# Stepwise edits to an antibody Fv designed against ErpA

The target was the iron-sulfur cluster insertion protein ErpA from Syntrophus.

Target sequence: MMILDVTEKADAAIRQFLENRTGSSTIRILRQNALGPGLAMVIDEPGEKDLTVTVRNIVFAINRDLLNKARPIRIDFVEYGGRKGFLLTSSLPTGGCG

Starting Fv, with heavy (HC) and light (LC) chains each numbered sequentially: VH: EVQLVQSGAEVKKPGESLKISCKGSGYSSLNDYIGWVRQMPGKGLEWMGIINPVNSVTRYSPSFQGQVTISADKSISTAYLQWSSLKASDTAMYYCARNDNPINFSEEYDYWGQGTLVTVSS VL: QSVLTQPPSVSGAPGQRVTISCTGSSSNIGDGNYVHWYQQLPGTAPKLLIYGDKKRPSGVPDRFSGSKSGTSASLAITGLQSEDEADYYCQSGDHSLNVLVFGGGTKLTVL

In silico complex, binder last:
Amino acid sequence: MMILDVTEKADAAIRQFLENRTGSSTIRILRQNALGPGLAMVIDEPGEKDLTVTVRNIVFAINRDLLNKARPIRIDFVEYGGRKGFLLTSSLPTGGCG
Amino acid sequence: EVQLVQSGAEVKKPGESLKISCKGSGYSSLNDYIGWVRQMPGKGLEWMGIINPVNSVTRYSPSFQGQVTISADKSISTAYLQWSSLKASDTAMYYCARNDNPINFSEEYDYWGQGTLVTVSS
Amino acid sequence: QSVLTQPPSVSGAPGQRVTISCTGSSSNIGDGNYVHWYQQLPGTAPKLLIYGDKKRPSGVPDRFSGSKSGTSASLAITGLQSEDEADYYCQSGDHSLNVLVFGGGTKLTVL
């Protein structure tokens, strides 16, 4: 079973965002604070306790302890209500709606 | 390009209701969110709460839970901050702020509205 | 008292270096959350100055820099200019409350 499943749509969308920047090309996966216990992506260098996973030549980093709680993680790029965005799903409990 | 335009200044009496708005251009992402920030005269910034305007999921600071209502109308790219009964202590500047970064989501506010001054006096 | 503690004021002469501290706790800065900094010029809305601890948005000069260690973060301003006179706020998430929090703010005066 893959630890991290990145759909083709998500891969394409990530490449589009990375295309126009300099510096780090690593995608960190982090736990959110304000919008509940979901996951989010940030463009940043890996942290000291991060594991890295390469999917189709994109490097993803995630804290080892978070990965153990959240695996398997799926990253998709979806359209809902006329808006586009990333949807990260995982084994983490879904928090209450805020 | 993201711009946030807030409704104009308000002068109200205690006990009146009020709904102020924050209209954004380019609500283009499911990962965008709008926050509301209070600044009382001569004081610092206070985080009031946040809304994802696509799914209406909201979270409030404990200090503001039950004191205001945050809402959004995604069809016109607008978030709202609302009081059912204003108090003199609600006199403050209110900013909306946004993160327009679907892949660089580290919970910062990179776009800010110009502010809406609310004055509540008898 | 704010969750993130900043000195109420700092001052410096033109050309000098100043630092502004932001002290949190294990549930916010100490939990590895990013720290962001905002500049608020007199009579204006805040603007993002530093994000992700040390990253600068386009248009922010490199004389502004951020750092983080333990439960504290710091904003440094070198080559101080009169137009830097403003209020500065740090911001982080707090996972114990599932909220965002601002520091109390620091007024920078340029002598």
């Amino acid at each position: 079973m893959m630890i991290l499943d990145v759909t083709e749509k998500a891969d394409a969308a990530i490449r589009q965002f990375l295309e126009n920047r300099t510096g780090s090309s690593t995608i960190r996966i982090l736990r959110q604070n304000a919008l509940g216990p979901g996951l989010a992506m940030v463009i940043d260098e890996p942290g000291e306790k991060d594991l890295t996973v390469t999917v189709r030549n994109i490097v993803f980093a995630i804290n080892r302890d978070l990965l153990n709680k959240a695996r398997p993680i799926r990253i998709d790029f979806v359209e809902y209500g006329g808006r586009k965005g990333f949807l990260l799903t995982s084994s983490l409990p879904t928090g209450g709606c805020g | 390009e993201v711009q946030l335009v807030q409704s104009g200044a308000e002068v109200k009496k205690p006990g009146e209701s009020l709904k102020i708005s924050c209209k954004g251009s380019g609500y283009s992402s499911l990962n965008d969110y709008i926050g509301w920030v209070r600044q009382m005269p001569g004081k610092g910034l206070e985080w009031m709460g946040i809304i994802n305007p696509v799914n209406s999921v909201t979270r409030y600071s404990p200090s503001f839970q039950g004191q205001v209502t945050i809402s959004a109308d995604k069809s016109i790219s607008t978030a709202y901050l609302q009081w059912s009964s204003l108090k003199a202590s609600d006199t403050a500047m209110y900013y909306c702020a946004r993160n327009d970064n679907p892949i660089n989501f580290s919970e910062e506010y990179d776009y800010w509205g110009q502010g809406t001054l609310v004055t509540v006096s008898s | 008292q704010s969750v993130l503690t900043q000195p109420p004021s700092v001052s410096g002469a033109p050309g000098q270096r100043v630092t502004i501290s932001c002290t949190g706790s294990s549930s916010n800065i100490g939990d590895g959350n990013y720290v962001h900094w905002y500049q608020q010029l007199p009579g204006t809305a805040p603007k993002l100055l530093i994000y992700g601890d040390k990253k600068r948005p386009s248009g922010v000069p490199d004389r502004f820099s951020g750092s983080k260690s333990g439960t504290s973060a710091s904003l440094a301003i070198t080559g101080l200019q009169s137009e830097d006179e403003a209020d500065y706020y740090c911001q982080s998430g707090d996972h114990s409350l599932n909220v965002l929090v601002f520091g109390g703010g620091t007024k920078l005066t340029v002598l």

All structures and outcomes described here were computed, and none rests on a binding measurement.

## 1. HC L30Y/T58R and LC G93K

HC L30, in CDR-H1, lay against target V78, Y80 and R83–G85 and shared a backbone hydrogen bond with target K84. HC T58 (CDR-H2) had no consistent contact, and LC G93 (CDR-L3) grazed target N33.

The mutant ranked far worse than the starting design and could not be placed reliably on ErpA. All three edits added bulk and two added positive charge, but no single one could be blamed.

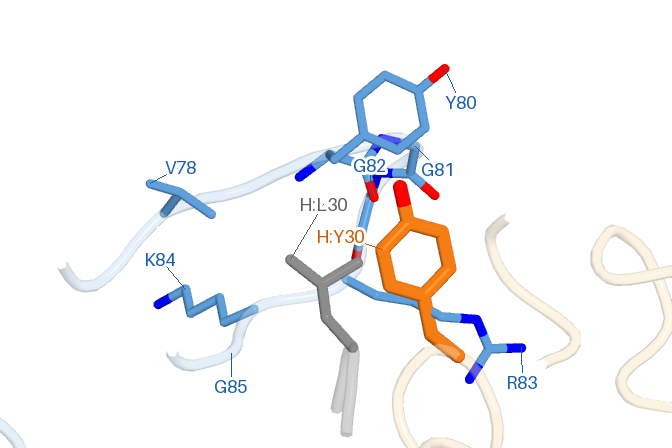
HC L30Y overlaid on the earlier pose near target V78, Y80 and R83, with the old side chain gray, the new one orange and target residues blue. Only one of the repeated predictions is pictured each time, with dashes for its possible hydrogen bonds; only those that persist from model to model count as bonds in the text.

## 2. HC P102W/N104V and LC Y34E

In CDR-H3, HC P102 rested on target F17, and HC N104 hydrogen-bonded to the target I43 backbone. LC Y34 (CDR-L1) contacted target L30, V42 and D44 and hydrogen-bonded to target R28 and D44.

This was a far poorer predicted binder, with no dependable binding geometry. Valine cannot form side-chain hydrogen bonds, tryptophan may have crowded target F17, and glutamate may have repelled target D44, although these effects were not separated.

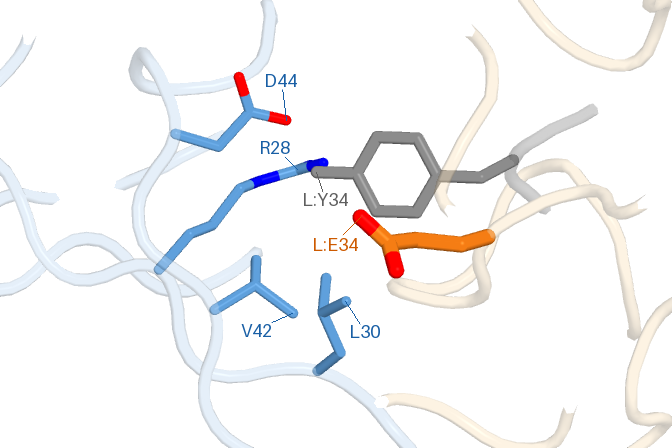
LC Y34E with target R28, L30, V42 and D44.

## 3. HC L30M

A flexible methionine replaced the branched leucine lying against target V78, Y80 and R83–G85. The edit was predicted to be harmless but offered no gain, and it was not kept. Methionine only brushed target R83, suggesting that the leucine's contacts contributed less than their extent implied.

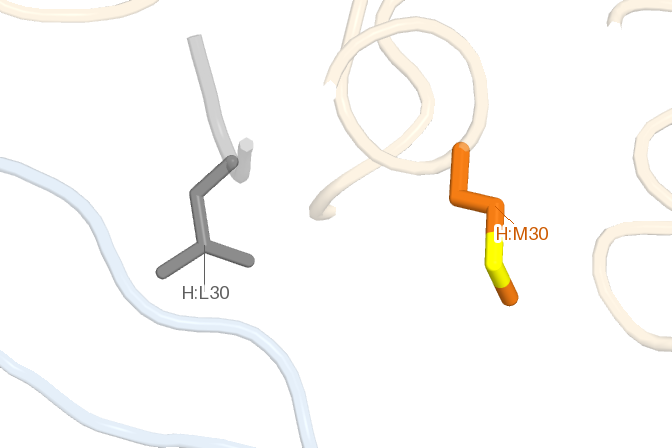
HC L30M, with the old binder overlaid on the new pose.

## 4. HC S28R

HC S28, in CDR-H1, made only glancing contact with target R83. The arginine mutant ranked about level with the starting design, which remained the running best.

Arginine found no stable partner, consistent with a tolerant edge position. Contacts of HC V54 with target Y80 and HC P102 with target F17 disappeared at no evident cost, as did a backbone hydrogen bond between HC I103 and target V42.

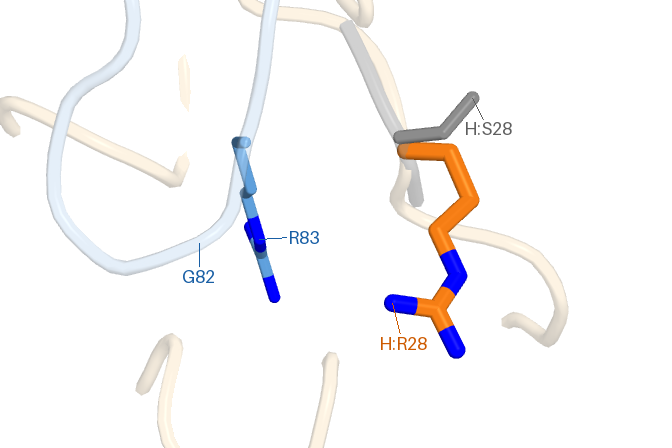
HC S28R beside target G82 and R83.

## 5. HC E107W

HC E107, in CDR-H3, sat against target N33 and hydrogen-bonded to its side chain and to the backbone of target N33 and A34. Tryptophan was predicted to be harmful.

The ring covered target N33–L35 without those bonds, the binder shifted, and HC L30 lost its packing against target R83–G85. Added nonpolar surface apparently could not replace a carboxylate's polar grip on this loop.

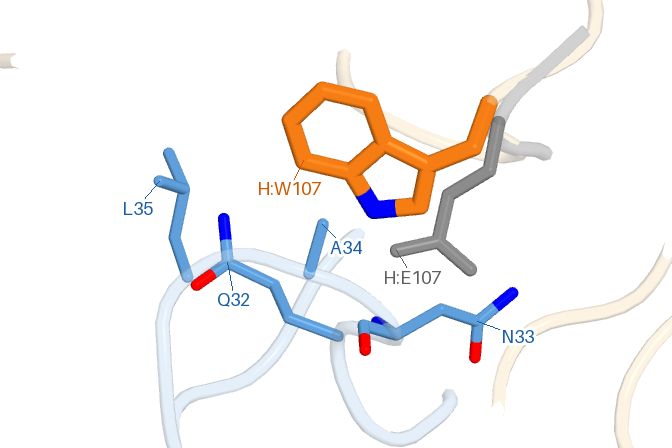
HC E107W with target Q32, N33, A34 and L35.

## 6. HC S106Y

The small HC S106, in CDR-H3, scarcely reached target V42. The tyrosine mutant ranked better and became the running best.

Tyrosine lay against target V42 and hydrogen-bonded to the target I43 backbone. LC K55 lost its own bond to that backbone, and HC I103 lost its backbone bond to target V42. A ring with a polar tip probably suited this strand, which offered a hydrophobic side chain beside accessible backbone.

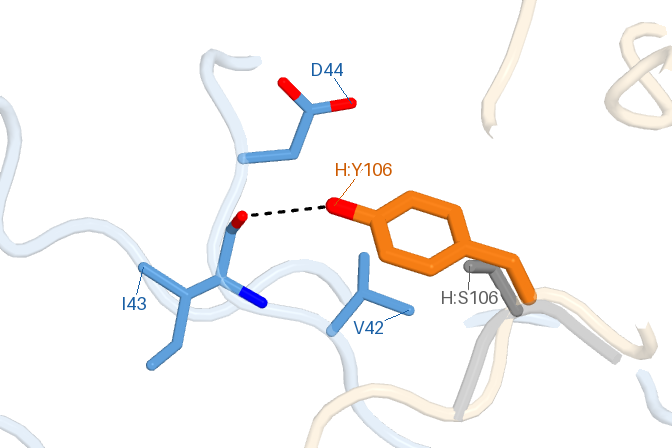
HC S106Y with target V42, I43 and D44.

## 7. LC Y34F

This edit removed the hydroxyl of LC Y34, which hydrogen-bonded to target R28 and D44 while the ring rested on target L30 and V42. The result was a poorer predicted binder.

Phenylalanine kept the packing but neither bond. The salt bridge from LC K55 to target D44 and the bond from HC Y106 to target I43 also vanished, although HC D32 gained a salt bridge to target R83. The hydroxyl seemed to support a wider polar network.

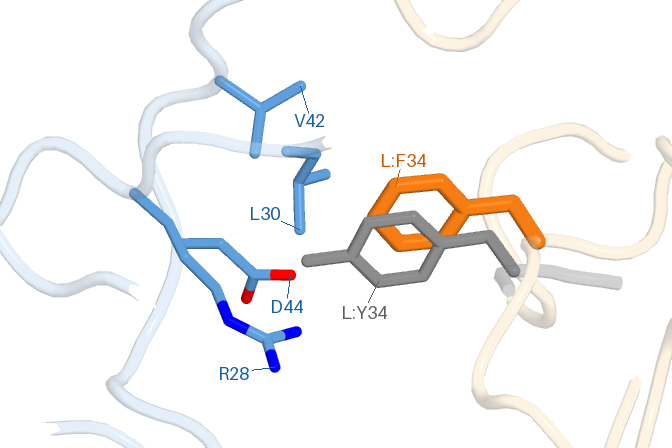
LC Y34F among target R28, L30, V42 and D44.

## 8. HC E107D

In the running best, HC E107 contacted target Q32 and N33 and retained its hydrogen bonds to target N33 and A34. Aspartate, equally charged but one methylene shorter, ranked worse.

It kept only the bond to the target N33 side chain. Elsewhere, HC L30 left target V78, and target R83 exchanged contact with HC V54 for a salt bridge with HC D32. Since tryptophan had also lost the bonds to the loop backbone, this position probably required an acceptor with glutamate's reach.

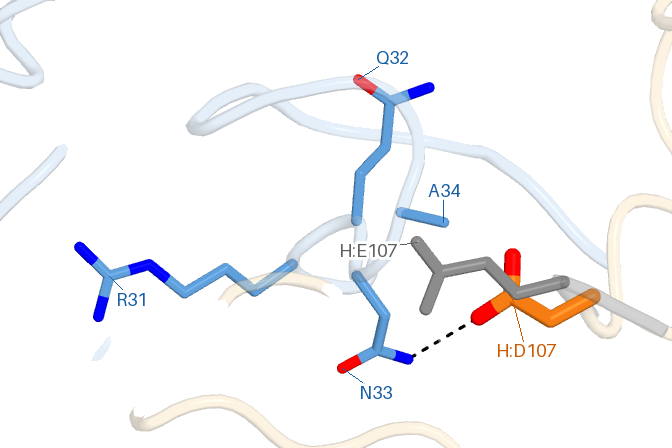
HC E107D with target R31, Q32, N33 and A34.

## 9. HC R59L

HC R59, in CDR-H2, leaned on target A34 and hydrogen-bonded to its backbone. Leucine was predicted to be very harmful, and no reliable complex emerged. A shorter, nonpolar side chain could not supply that bond, which may have helped to secure the loop, but no trustworthy structure was available to confirm this.

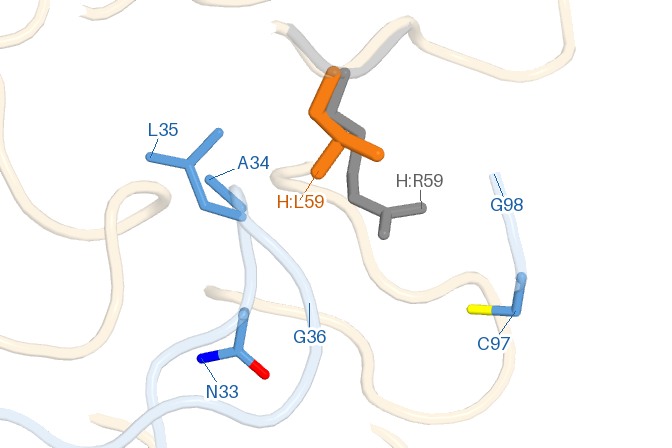
HC R59L overlaid on the earlier pose near target N33, A34 and L35.

## 10. HC V57N/N104D/F105K

HC V57 (CDR-H2) skimmed target L35. In CDR-H3, HC N104 bonded to the target I43 backbone, while HC F105 touched target Q32 and A40 and paired backbone to backbone with target M41. The mutant was a better predicted binder, and all three edits were carried forward.

HC D104 kept the hydrogen bond, nestled against target I43 and formed a salt bridge with target R21. HC K105 retained the contacts with target A40 and M41, HC N57 had no lasting partner, and LC Y34 regained packing against target D44. The new charge pair was a plausible contributor, but no edit was isolated.

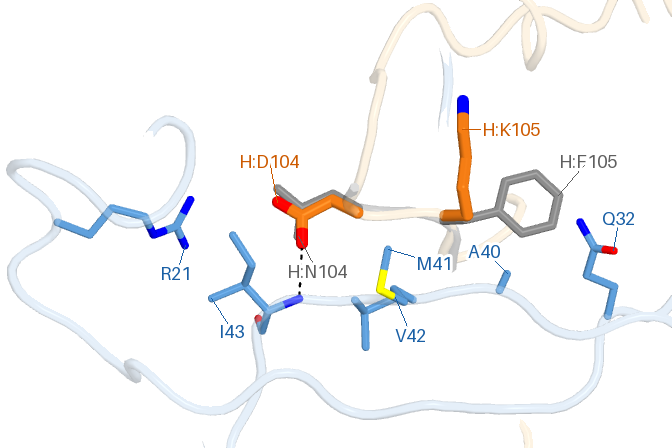
HC N104D/F105K with target R21, Q32 and A40–I43.

## 11. HC N31Y

HC N31, in CDR-H1, hydrogen-bonded to the backbone of target F86. With tyrosine there, the design ranked worse. The bond was lost and the ring merely grazed target R83, although HC V54 regained contact with target Y80. A compact amide probably fitted this backbone site better than a long aromatic group.

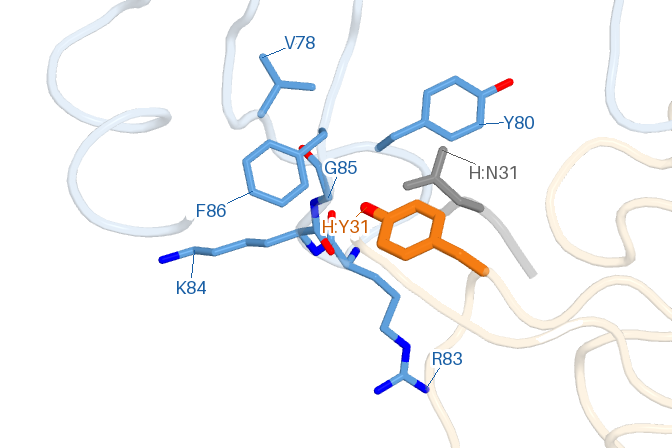
HC N31Y near target Y80, R83 and F86.

## 12. HC I103N/E107Y and LC H95Q

HC I103, in CDR-H3, sat among the hydrophobic target residues F17, M41, I43 and F86. HC E107 held the target Q32–A34 loop, and the backbone of LC H95 (CDR-L3) bonded to target N33.

The combination ranked far worse and gave no credible bound arrangement. Placing an amide in a hydrophobic pocket and removing the glutamate were both likely liabilities, but the share of each edit remained unknown.

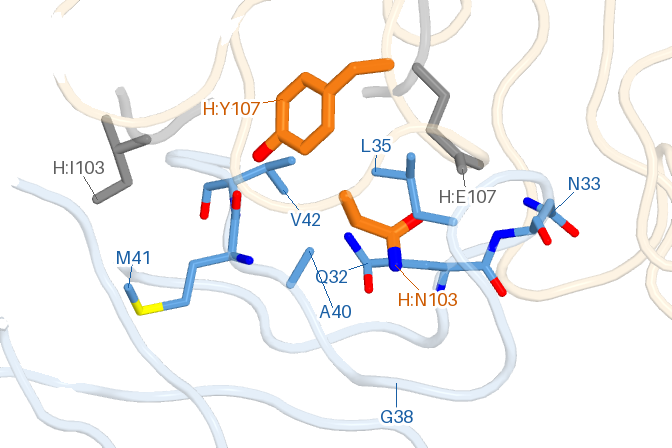
HC I103N/E107Y overlaid on the earlier pose near target Q32, N33, A40 and M41.

## 13. HC K105Q

HC K105 touched target A40 and shared a backbone hydrogen bond with target M41. Glutamine left the ranking essentially unchanged, and lysine was retained. Both contacts persisted, as they had with phenylalanine, suggesting that this position relied more on its backbone than on a positive charge.

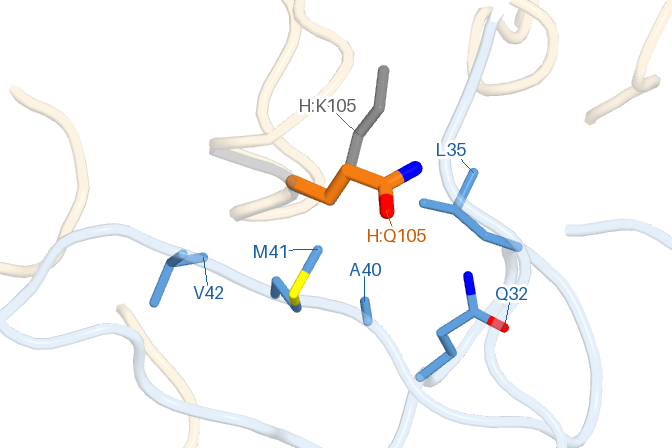
HC K105Q with target Q32, A40 and M41.

## 14. HC S28D/D104N/K105F

Two of these edits restored starting residues. HC S28 lightly touched target R83 and K84, HC D104 engaged target R21 and I43, and HC K105 contacted target A40 and M41. Together, the edits were predicted to be harmful.

HC D28 lay against target R83, and HC F105 added contact with target Q32. HC N104, however, lacked both the salt bridge and the hydrogen bond. This again pointed to a benefit from aspartate at HC 104, without excluding effects of the other edits.

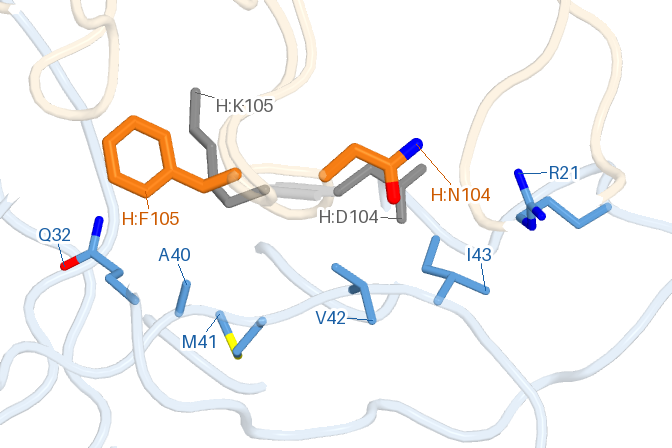
HC D104N/K105F with target R21, Q32 and A40–I43.

## 15. HC Y33P

HC Y33, in CDR-H1, rested against target L35. Proline gave a better predicted binder, which became the running best.

The contact with target L35 survived, while target K84 gained a backbone hydrogen bond with HC S28 and packing from HC P102. HC V54 no longer lay against target R83, nor HC D104 against target I43. Proline restricts backbone motion, so the benefit may have come from reshaping CDR-H1.

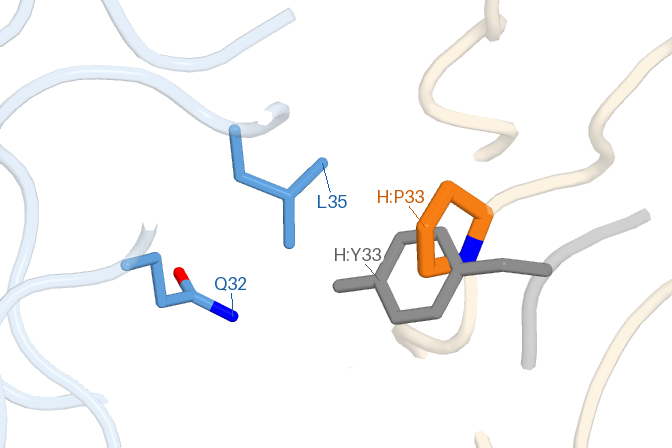
HC Y33P with target Q32 and L35.

## 16. HC I103L

HC I103, surrounded by target F17, M41, I43 and F86, was exchanged for its isomer leucine. The mutant ranked far worse.

Leucine touched the same residues, so its own contacts did not explain the drop. Elsewhere, HC N31 lost its bond to target F86, HC P102 left target K84, and HC R98 approached the like-charged target R83, although HC D104 regained packing against target I43. Altered branching may have displaced the surrounding loops.

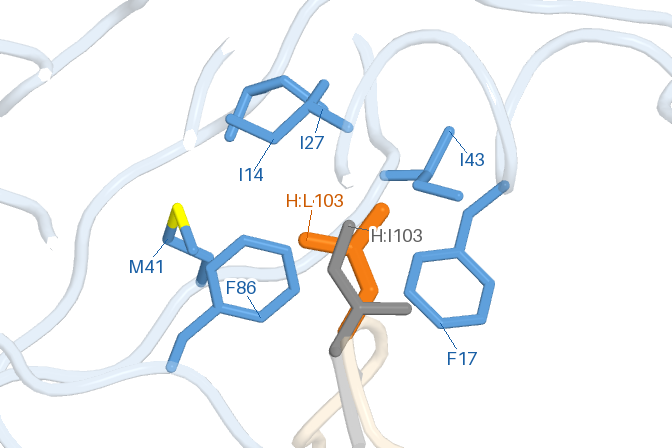
HC I103L among target I14, F17, I27, M41, I43 and F86.

## Final design and target preferences

The overall best design, from mutant 15, carried HC Y33P/V57N/N104D/F105K/S106Y and an unchanged LC. It ranked far better than the start, and its interface was predicted with confidence.

Final sequence: VH: EVQLVQSGAEVKKPGESLKISCKGSGYSSLNDPIGWVRQMPGKGLEWMGIINPVNSNTRYSPSFQGQVTISADKSISTAYLQWSSLKASDTAMYYCARNDNPIDKYEEYDYWGQGTLVTVSS VL: QSVLTQPPSVSGAPGQRVTISCTGSSSNIGDGNYVHWYQQLPGTAPKLLIYGDKKRPSGVPDRFSGSKSGTSASLAITGLQSEDEADYYCQSGDHSLNVLVFGGGTKLTVL

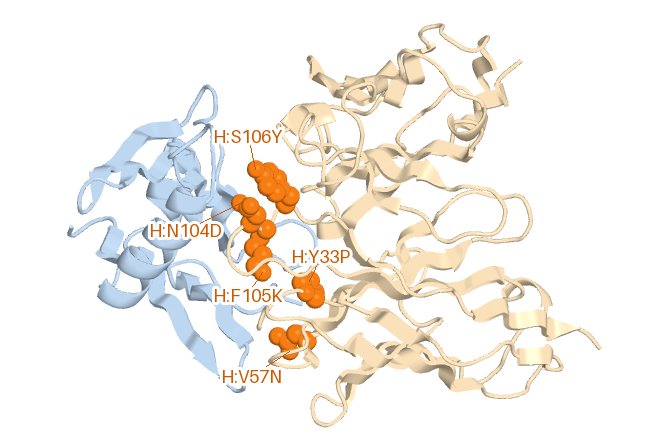
The final complex, with ErpA pale blue, the Fv pale orange and side chains that differ from the start as orange spheres.

The predictions favored an interface centered on CDR-H3. They preferred isoleucine at HC 103 in the hydrophobic pocket, tyrosine at HC 106 over target V42, glutamate at HC 107 against the target N33–A34 backbone, and probably aspartate at HC 104 opposite target R21. Around this core, they favored the hydroxyl of LC Y34, the small amide of HC N31 and proline at HC 33. Arginine was strongly preferred to leucine at HC 59, although it was not among the final contacts.

HC 28, 30 and 105 each tolerated the one edit tested there alone. The changes to avoid were those that gave up side-chain hydrogen bonds at the polar anchors or altered the shape of the pocket residue, including edits as conservative as LC Y34F, HC E107D and HC I103L.